This site asks a binder to do two things at once. It presents basic side chains (K47, K67, K84) beside greasy ones (V42, L56, V65, F83, F86, I92), with Y36 at one edge. A good partner must answer positive charge without losing its grip on the hydrophobic surface between the lysines.

The target is the iron-sulfur cluster assembly enzyme ISCU from Sauria, a scaffold on which iron-sulfur clusters are built.

Target sequence: MAALRASGVRAAVLLRPGLARPPPAAGYHEKVVDHYENPRNVGSLDKKAKNVGTGLVGAPACGDVMKLQVEVDENGKIIDARFKTFGCGSAIASSSLATEWVKGKTVDEALKIKNTDIAKELCLPPVKLHCSMLAEDAIKAALADYKLKQGPNPAGPEKSTASM

The binder is a nanobody, numbered sequentially along the chain shown rather than by an antibody scheme.

Starting nanobody: QVQLQESGGGLVQPGGSLRLSCAASGLTYDYNSMSWYRQAPGKERELVATTMSGGIITQYADSVKGRFTISRDNAKNTVSLQMNSLKPEDTAVYYCNLELLTPDEDNDYWGQGTQVTVSS

Predicted complex (target, then binder):
Amino acid sequence: MAALRASGVRAAVLLRPGLARPPPAAGYHEKVVDHYENPRNVGSLDKKAKNVGTGLVGAPACGDVMKLQVEVDENGKIIDARFKTFGCGSAIASSSLATEWVKGKTVDEALKIKNTDIAKELCLPPVKLHCSMLAEDAIKAALADYKLKQGPNPAGPEKSTASM
Amino acid sequence: QVQLQESGGGLVQPGGSLRLSCAASGLTYDYNSMSWYRQAPGKERELVATTMSGGIITQYADSVKGRFTISRDNAKNTVSLQMNSLKPEDTAVYYCNLELLTPDEDNDYWGQGTQVTVSS
């Protein structure tokens, strides 16, 4: 295949000078590789802010740790999401995709995201399905943390009223 | 307890290079990130680059992509920032940050900062 291109296509064409080489992603779908090489929304939000929910989840037997945070506006809409993940490429891709999917959704809409949706989108092999489970768990943990910070039934939106 | 020591800042001409280094002592928890931030006078502190202890994820600010390279030596718990093709806009105090991925409230550690000045 190598002949085809400095100007064309190949296994070799996937490895151009000046670009980061793709990792040896044995068996990973192109979407996993994309999220692995170009992760979306890496970073952190202020976990002490009332409008930020933080989910920290892990699978100690697998060595995966995933932090996912959401920032929610006064209308209940997720306006930012960030993650930091220690784990395999599938764990990274699952959390990266999860941050993309929650942005723009309400809290209730984001709670409907399921591991099976994530696993399907990333075409995860069976041995990596736990990564999509962790991402769902991270979303739920972040949203639960956010909800706890709003308190039980405050008068008006927490962000628009005096602090309790 | 965890302490961070930065080094490598200085004065350099535009187009030049510097290498920043940050060593973490007292670090015993494996699930962490080390990052470089910078703050120019009158501006808010911004993330420059980050890497995880596993070494798999790296992320760069758009303004430094292709010019800066973050690298990490887990055996020494040291993170470095190679800064090439420096511009006057890169002038700032550069801070090393360590975040532990734990549920604890106080899981961030910061260095004292090292000055980088890019001018003729």
């Amino acid at each position: 295949m190598a002949a085809l291109r400095a100007s064309g296509v190949r296994a070799a064409v996937l490895l151009r000078p000046g670009l980061a080489r793709p990792p040896p992603a044995a068996g990973y779908h192109e979407k996993v590789v994309d999220h692995y090489e170009n992760p979306r929304n890496v970073g952190s939000l202020d976990k002490k802010a009332k409008n930020v929910g933080t989910g920290l989840v892990g699978a100690p037997a697998c060595g995966d740790v995933m932090k996912l945070q959401v920032e929610v506006d006064e209308n209940g809409k997720i306006i930012d999401a960030r993650f930091k993940t220690f784990g395999c490429g599938s764990a990274i891709a699952s959390s990266s995709l999860a941050t993309e999917w929650v942005k723009g959704k309400t809290v209730d809409e984001a709670l409907k995201i399921k591991n099976t949706d994530i696993a399907k989108e990333l075409c995860l092999p069976p041995v990596k399905l736990h990564c999509s489970m962790l991402a769902e768990d991270a979303i739920k943990a972040a949203l639960a943390d956010y909800k706890l910070k709003q308190g039980p039934n405050p008068a008006g939106p927490e962000k628009s009223t005096a602090s309790m | 307890q965890v302490q961070l020591q930065e080094s490598g800042g200085g004065l350099v001409q535009p187009g030049g290079s510097l290498r920043l280094s940050c060593a973490a002592s007292g670090l015993t928890y494996d699930y962490n990130s080390m990052s470089w931030y910078r703050q120019a006078p009158g501006k808010e502190r911004e993330l420059v680059a980050t890497t995880m202890s596993g070494g798999i994820i790296t992320q760069y600010a758009d303004s430094v992509k292709g010019r800066f390279t973050i690298s990490r030596d887990n055996a020494k718990n040291t993170v470095s920032l190679q800064m090439n093709s420096l511009k006057p806009e890169d002038t700032a105090v550069y801070y090393c940050n360590l975040e532990l991925l734990t549920p604890d409230e106080d899981n961030d550690y910061w260095g004292q900062g090292t000055q980088v000045t890019v001018s003729s």

Everything below is computed: structures and rankings alike are a model's predictions of binding, read from its interface score, and nothing was measured.

In the starting model, the binder's E99 bridged the target's K67 and K84 and hydrogen-bonded to S44. Its Y31 lay against G63, V65 and F86, while I56 and I57 covered Y36, V42, F83, T85 and I92. This was the first incumbent, the design to which each new one was compared.

## S33→T and T102→Q

Binder S33, in CDR1, hydrogen-bonded to the target's K84 and packed against it. T102, in CDR3, only grazed L56. With both mutated, the design ranked level with the incumbent, which stayed in place. T33 kept the packing on K84 but not the hydrogen bond, and Q102 still grazed L56. The pose moved, bringing M52 onto V42, F83 and T85 while I56 left Y36 and I92. Those gains may have offset the losses.

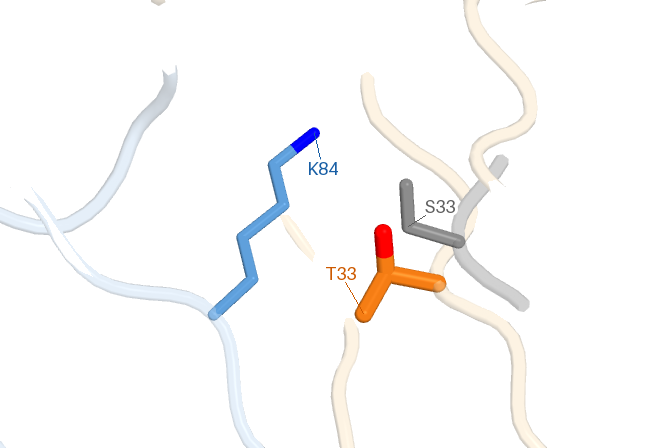
Binder mutation S33→T beside the target's K84, with the old side chain in gray, the new one in orange and the target in blue. Here and below, any dashes link polar atoms that lie close in one sampled model; the discussion ignores those that don't recur across predictions.

## T50→H and S53→R

These CDR2 residues sat at the margin of the interface, T50 near the target's V42 and K84, S53 near F86. The double mutant ranked worse, and the incumbent was kept. Both new side chains made fuller contact, H50 with V42 and K84, R53 with F86. However, I56 lost Y36 and I92, and I57 lost V42. The larger side chains may have cost more hydrophobic contact than they added.

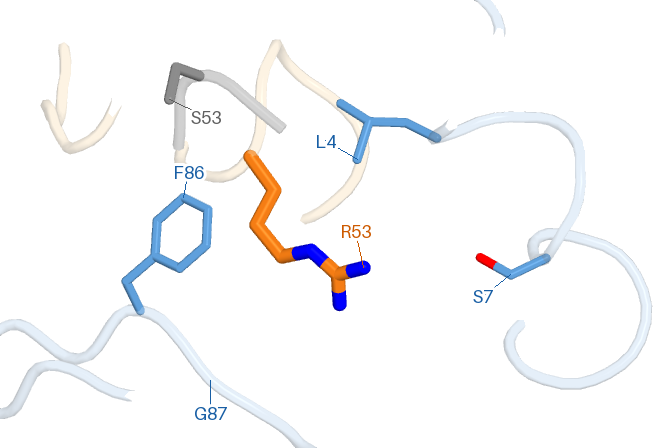
Binder mutation S53→R near the target's L4, S7, F86 and G87, with the old binder laid onto the new pose.

## Y31→L, T50→N, T102→V and D104→E

Y31 packed on the target's G63, V65 and F86. T50 and T102 made marginal contacts, and the backbone of D104 hydrogen-bonded to K47. This design came out behind in the prediction, leaving the incumbent unchanged. L31 still packed on V65 and F86 and added P60, while N50 packed on V42. E104 lost the bond to K47, and I56 and I57 gave up I92 and T85. Leucine lacks tyrosine's aromatic ring and hydroxyl, which may have mattered, but the mutations cannot be separated.

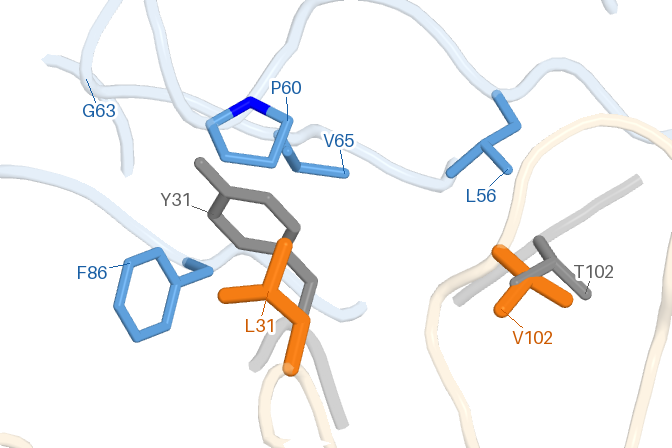
Binder mutations Y31→L and T102→V near the target's L56, P60, G63, V65 and F86.

## S33→A and T102→S

S33 again started with its hydrogen bond to the target's K84, and T102 with its slight touch on L56. The pair was inferior by the score, so neither mutation was carried forward. A33 packed on K84 but, without a hydroxyl, could not hydrogen-bond through its side chain. That loss alone is a weak explanation, because T33 had lost the same bond without dropping in rank. Here I57 also left T85, and the backbone of D104 let go of K47.

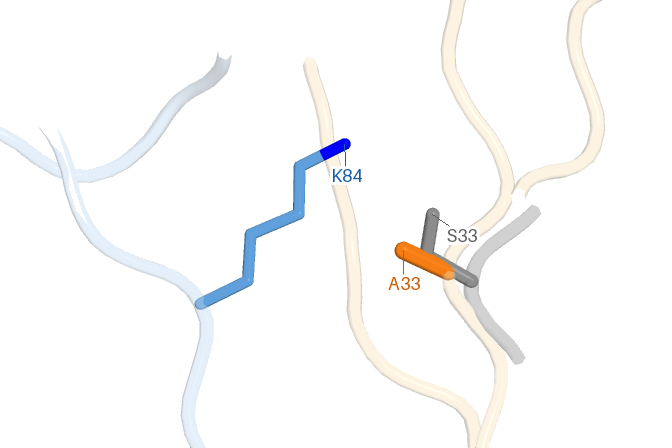
Binder mutation S33→A beside the target's K84.

## S53→I, T58→W, E105→D and N107→Q

S53 and T58 lay at the fringe, near the target's F86 and P39. In CDR3, K47 was held by the backbone of E105 and by N107. The combination ranked far worse, and the incumbent stood. I53 packed on F86 and D105 formed a salt bridge with K47, but Q107 merely brushed that lysine and I57 lost V42 and T85. The new charge pair evidently did not compensate; the contacts do not show which mutation did most harm.

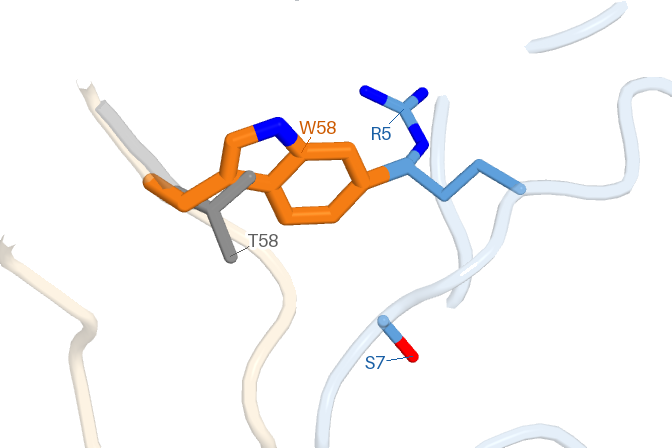
Binder mutation T58→W near the target's R5 and S7, with the old binder laid onto the new pose.

## Y31→E, M52→T, L101→V and D104→L

This set changed Y31 on G63, V65 and F86, M52 on K84, L101 on V65 and K84, and D104, whose backbone held K47. It came out far behind in the prediction, and the incumbent remained. The model could not settle on a trustworthy placement, so there are no new contacts to interpret. A plausible contributor is E31, which would put a charge where an aromatic ring had met hydrophobic surface.

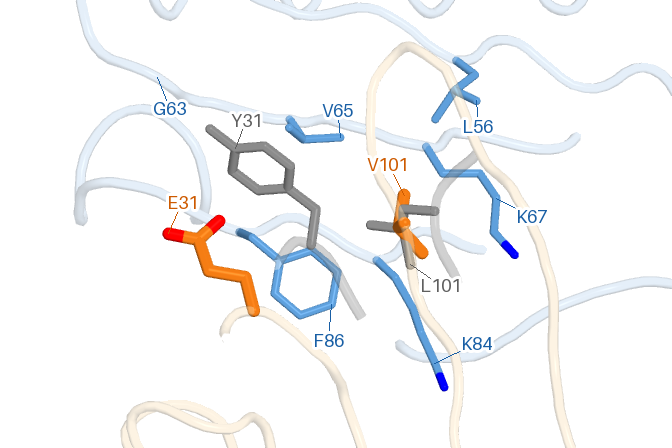
Binder mutations L101→V and Y31→E near the target's L56, G63, V65, K67, K84 and F86.

## S33→Q and N107→Y

Both residues had hydrogen-bonded to lysines of the target, S33 to K84 and N107 to K47. The double mutant was far inferior by the score and was set aside. Its predicted position was too uncertain to assign contacts. Both replacements are much bulkier than the originals, so crowding is a reasonable suspicion, though neither was tested alone.

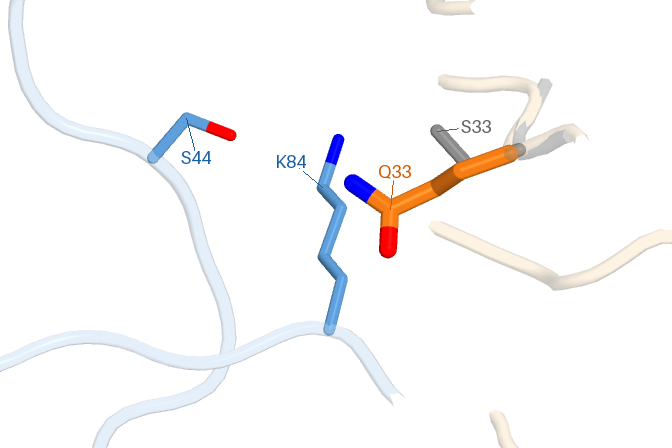
Binder mutation S33→Q near the target's S44 and K84, with the variant laid onto the earlier design's pose.

## S35→D, M52→L, P103→F and N107→D

S35 barely met the target's K84, and M52 packed on the same lysine. P103 covered L56, and N107 hydrogen-bonded to K47. This design ranked better, and all four mutations passed into a new incumbent. D35 formed a salt bridge with K84 and D107 another with K47, while L52 packed on V42, F83, K84 and I92. F103 stayed on L56. Added negative charge facing lysines probably helped, but the shared credit cannot be divided.

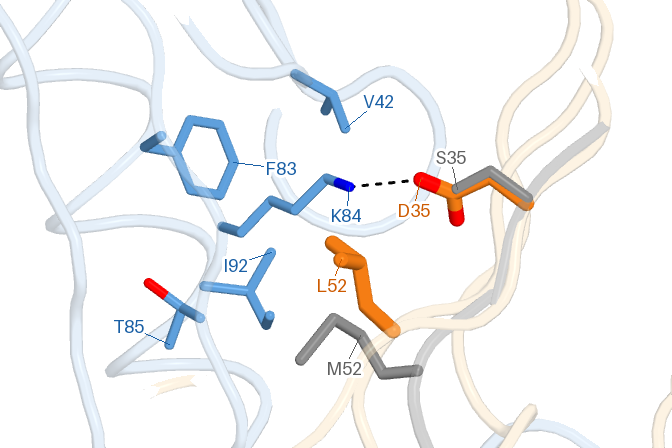
Binder mutations M52→L and S35→D near the target's V42, F83, K84, T85 and I92, with the old binder laid onto the new pose.

## Y31→L and L52→G

In the new incumbent, Y31 packed on the target's V65 and F86, and L52 reached V42, F83, K84 and I92. Replacing both gave a design that ranked worse, so L52 and Y31 were retained. L31 held on to V65 and F86, whereas G52 made no lasting contact and the pose shifted. Glycine has no side chain to cover that hydrophobic surface, a likely part of the decline.

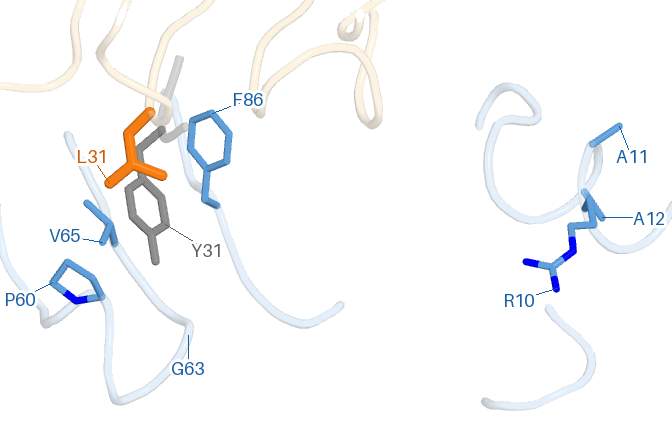
Binder mutation Y31→L near the target's R10, A11, A12, P60, G63, V65 and F86.

## G54→S and I56→W

After the earlier shift in pose, I56 packed on the target's L19, while G54 skimmed L15 and F86. The pair came out ahead in the prediction, and both mutations joined the incumbent. S54 packed on L19 and F86, and W56 on A20 and Y36. The pose moved again: I57 regained V42 and the side chain of Q59 hydrogen-bonded to the backbone of N41. Tryptophan's broad aromatic surface may suit Y36, though S54 arrived with it.

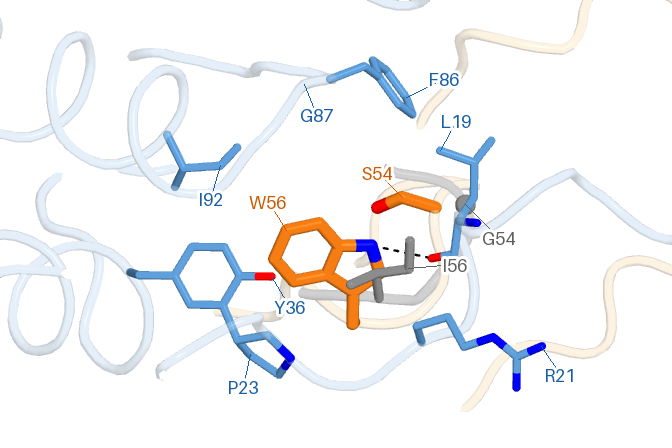
Binder mutations I56→W and G54→S near the target's L19, R21, P23, Y36, F86, G87 and I92.

## Y31→T, L52→Q, S54→H and T102→I

By now Y31 packed on the target's P60, V65 and F86, and its side chain hydrogen-bonded to the backbone of P60. L52 covered K84 and F86, S54 met L19 and F86, and T102 grazed K47 and L56. The quadruple mutant ranked far worse and was not adopted. T31, Q52 and H54 all kept only F86, and the salt bridge from D107 to K47 disappeared. Swapping tyrosine and leucine for smaller or more polar side chains probably thinned the hydrophobic contact.

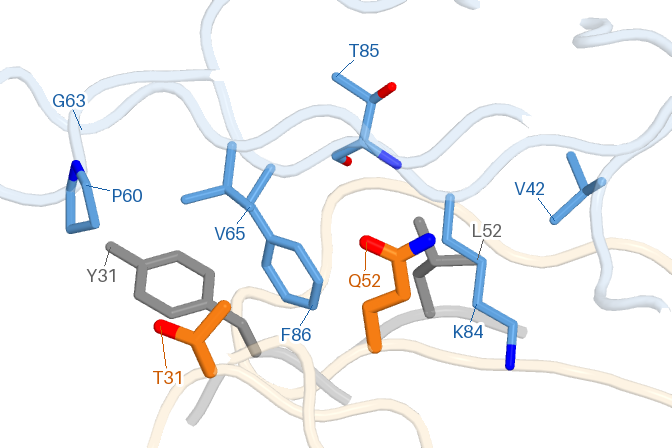
Binder mutations Y31→T and L52→Q near the target's V42, P60, G63, V65, K84, T85 and F86.

## Y31→I, D35→Q, T50→Q and Q59→M

Here Y31 had its contacts around P60, D35 its salt bridge with K84, and T50 its packing on V42. Q59 packed on V42 and hydrogen-bonded through its side chain to the backbone of P39, N41 and V42. The design was far inferior by the score, and the incumbent held. No reliable interface emerged from the model. Glutamine at 35 removes a negative charge facing a lysine, and methionine at 59 removes a hydrogen-bonding group; either could have contributed.

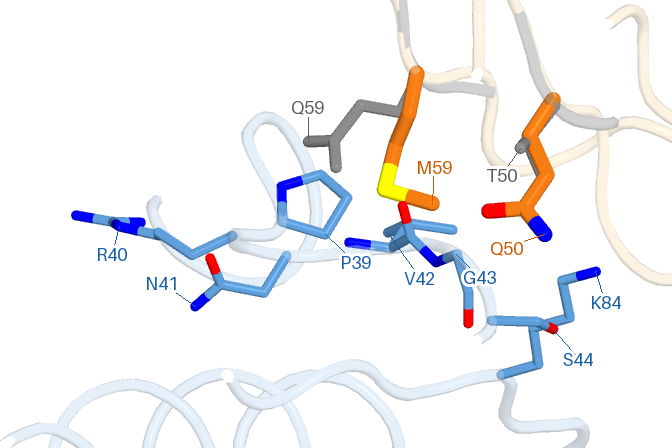
Binder mutations Q59→M and T50→Q near the target's P39, R40, N41, V42, G43, S44 and K84, with the variant laid onto the earlier design's pose.

## W56→I, T58→I, E99→D and F103→Y

W56 packed on the target's A20 and Y36, T58 skimmed P39, E99 held S44, K67 and K84, and F103 covered L56. The result was a tie with the incumbent, which stayed. D99 preserved every one of those polar contacts, as its matching charge would allow. Y103 added a side-chain hydrogen bond to the backbone of L56, and I56 kept Y36. Against that, T50 left V42 and Q59 lost its bonds to N41 and V42.

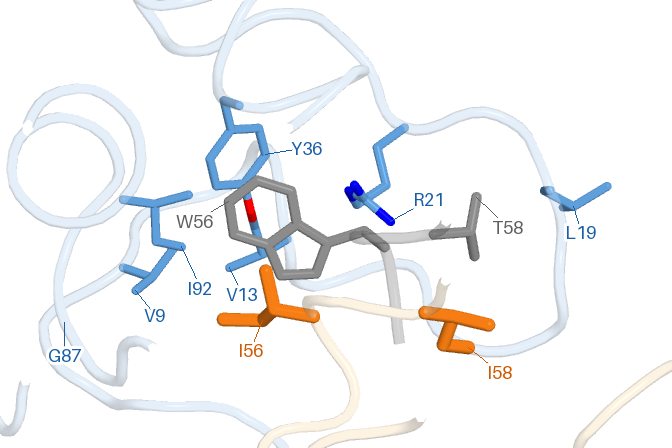
Binder mutations W56→I and T58→I near the target's V9, V13, L19, R21, Y36, G87 and I92.

## W56→Y and T102→Y

W56 still rested on the target's A20 and Y36, and T102 touched K47 and L56 only lightly. With tyrosine at both positions, the design came out behind in the prediction, and W56 stayed. Y56 moved to P22, and Y102 merely grazed L56. Q59 lost its bond to N41, and D107 its salt bridge with K47. An aromatic ring at 56 was evidently not sufficient by itself, and the lost polar contacts may account for the drop.

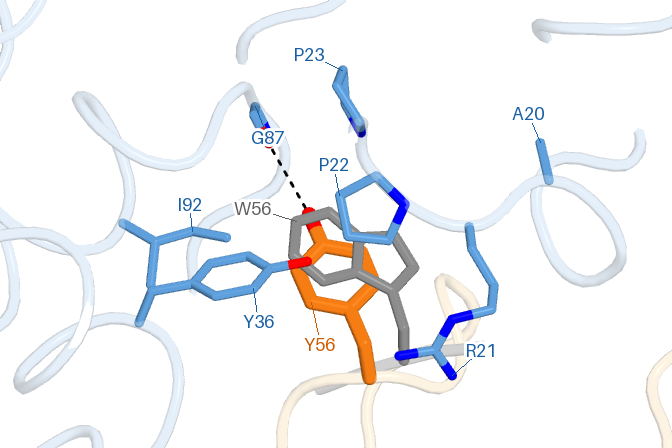
Binder mutation W56→Y near the target's A20, R21, P22, P23, Y36, G87 and I92.

## D30→F and W56→L

D30, in CDR1, had no steady contact with the target, while W56 packed on A20 and Y36. This pair ranked better and became the incumbent. F30 packed on R16, L19 and F86, and L56 turned to I92. Q59 lost its bonds to the backbone of N41 and V42, so the gain came despite that cost. A large hydrophobic ring in place of an idle charge is a sensible explanation, though the two mutations were not separated.

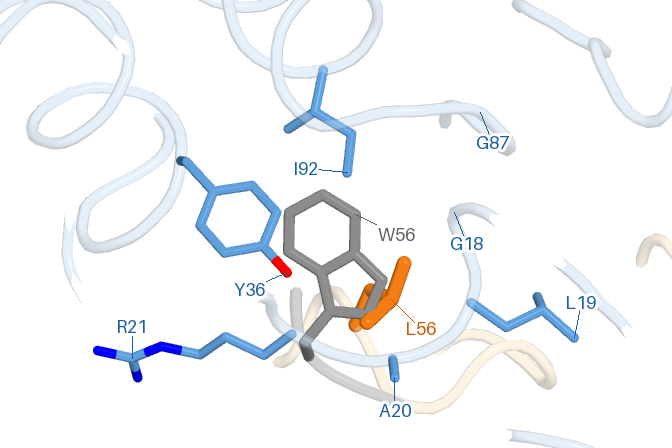
Binder mutation W56→L near the target's G18, L19, A20, R21, Y36, G87 and I92.

## S54→P and L56→V

S54 packed on the target's F86, and L56 on I92. Changing both produced a design that ranked far worse, and the incumbent was left as it was. P54 remained on F86, but V56 met Y36 instead of I92. Y31 exchanged its bond to the backbone of P60 for one to G63, and L101 lost K67. Valine's smaller side chain may explain the loss of I92, but the contacts do not account for so large a fall.

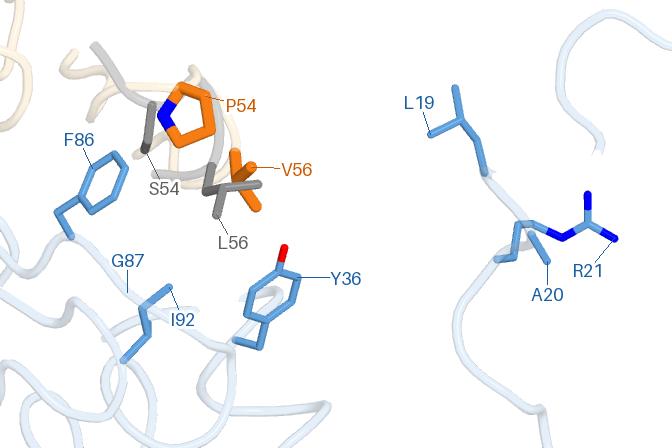
Binder mutations L56→V and S54→P near the target's L19, A20, R21, Y36, F86, G87 and I92.

## What this target wants

The overall best was the design that introduced F30 and L56. It also carried D35, L52, S54, F103 and D107, and it ranked far better than the starting nanobody.

Best design: QVQLQESGGGLVQPGGSLRLSCAASGLTYFYNSMDWYRQAPGKERELVATTLSSGLITQYADSVKGRFTISRDNAKNTVSLQMNSLKPEDTAVYYCNLELLTFDEDDDYWGQGTQVTVSS

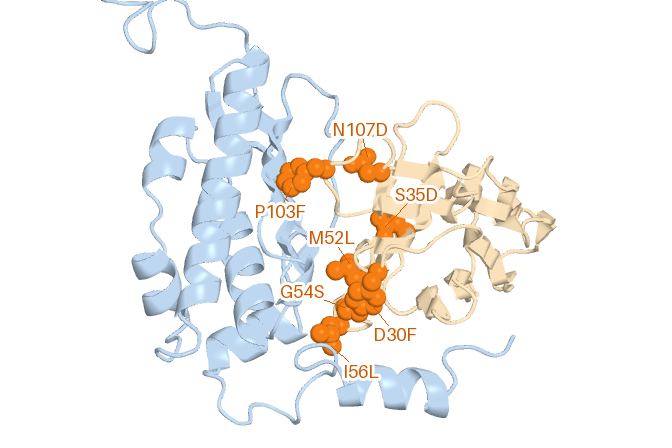
The whole final complex, with the target in pale blue, the binder in pale orange and the side chains that differ from the start as orange spheres.

The predictions favor acids facing the target's lysines: D35 toward K84, D107 toward K47, and E99 toward K67 and K84. Aspartate at 99 kept the contacts in a design that tied. Neutral replacements at 35 and 107 appeared only in designs that fell far behind, always with other mutations.

Between those charges, the predictions favor hydrophobic side chains. Leucine at 52 did better than glycine or glutamine, in mixed designs. F30 offers an aromatic face to L19 and F86, and F103 covers L56, where tyrosine also appeared without a loss in rank. Y31 is best kept: leucine, isoleucine, threonine and glutamate all came in lower-ranked designs, though never alone.

Other positions call for restraint. At 33, serine and threonine were equivalent, while alanine and glutamine accompanied declines. Threonine at 50 is the safer choice, since histidine, asparagine and glutamine all appeared in weaker designs. Position 56 has no simple rule: tryptophan, isoleucine and leucine all occurred in highly ranked designs, but tyrosine and valine did not. Proline or histidine at 54 is best avoided, with the caution that neither was tested alone.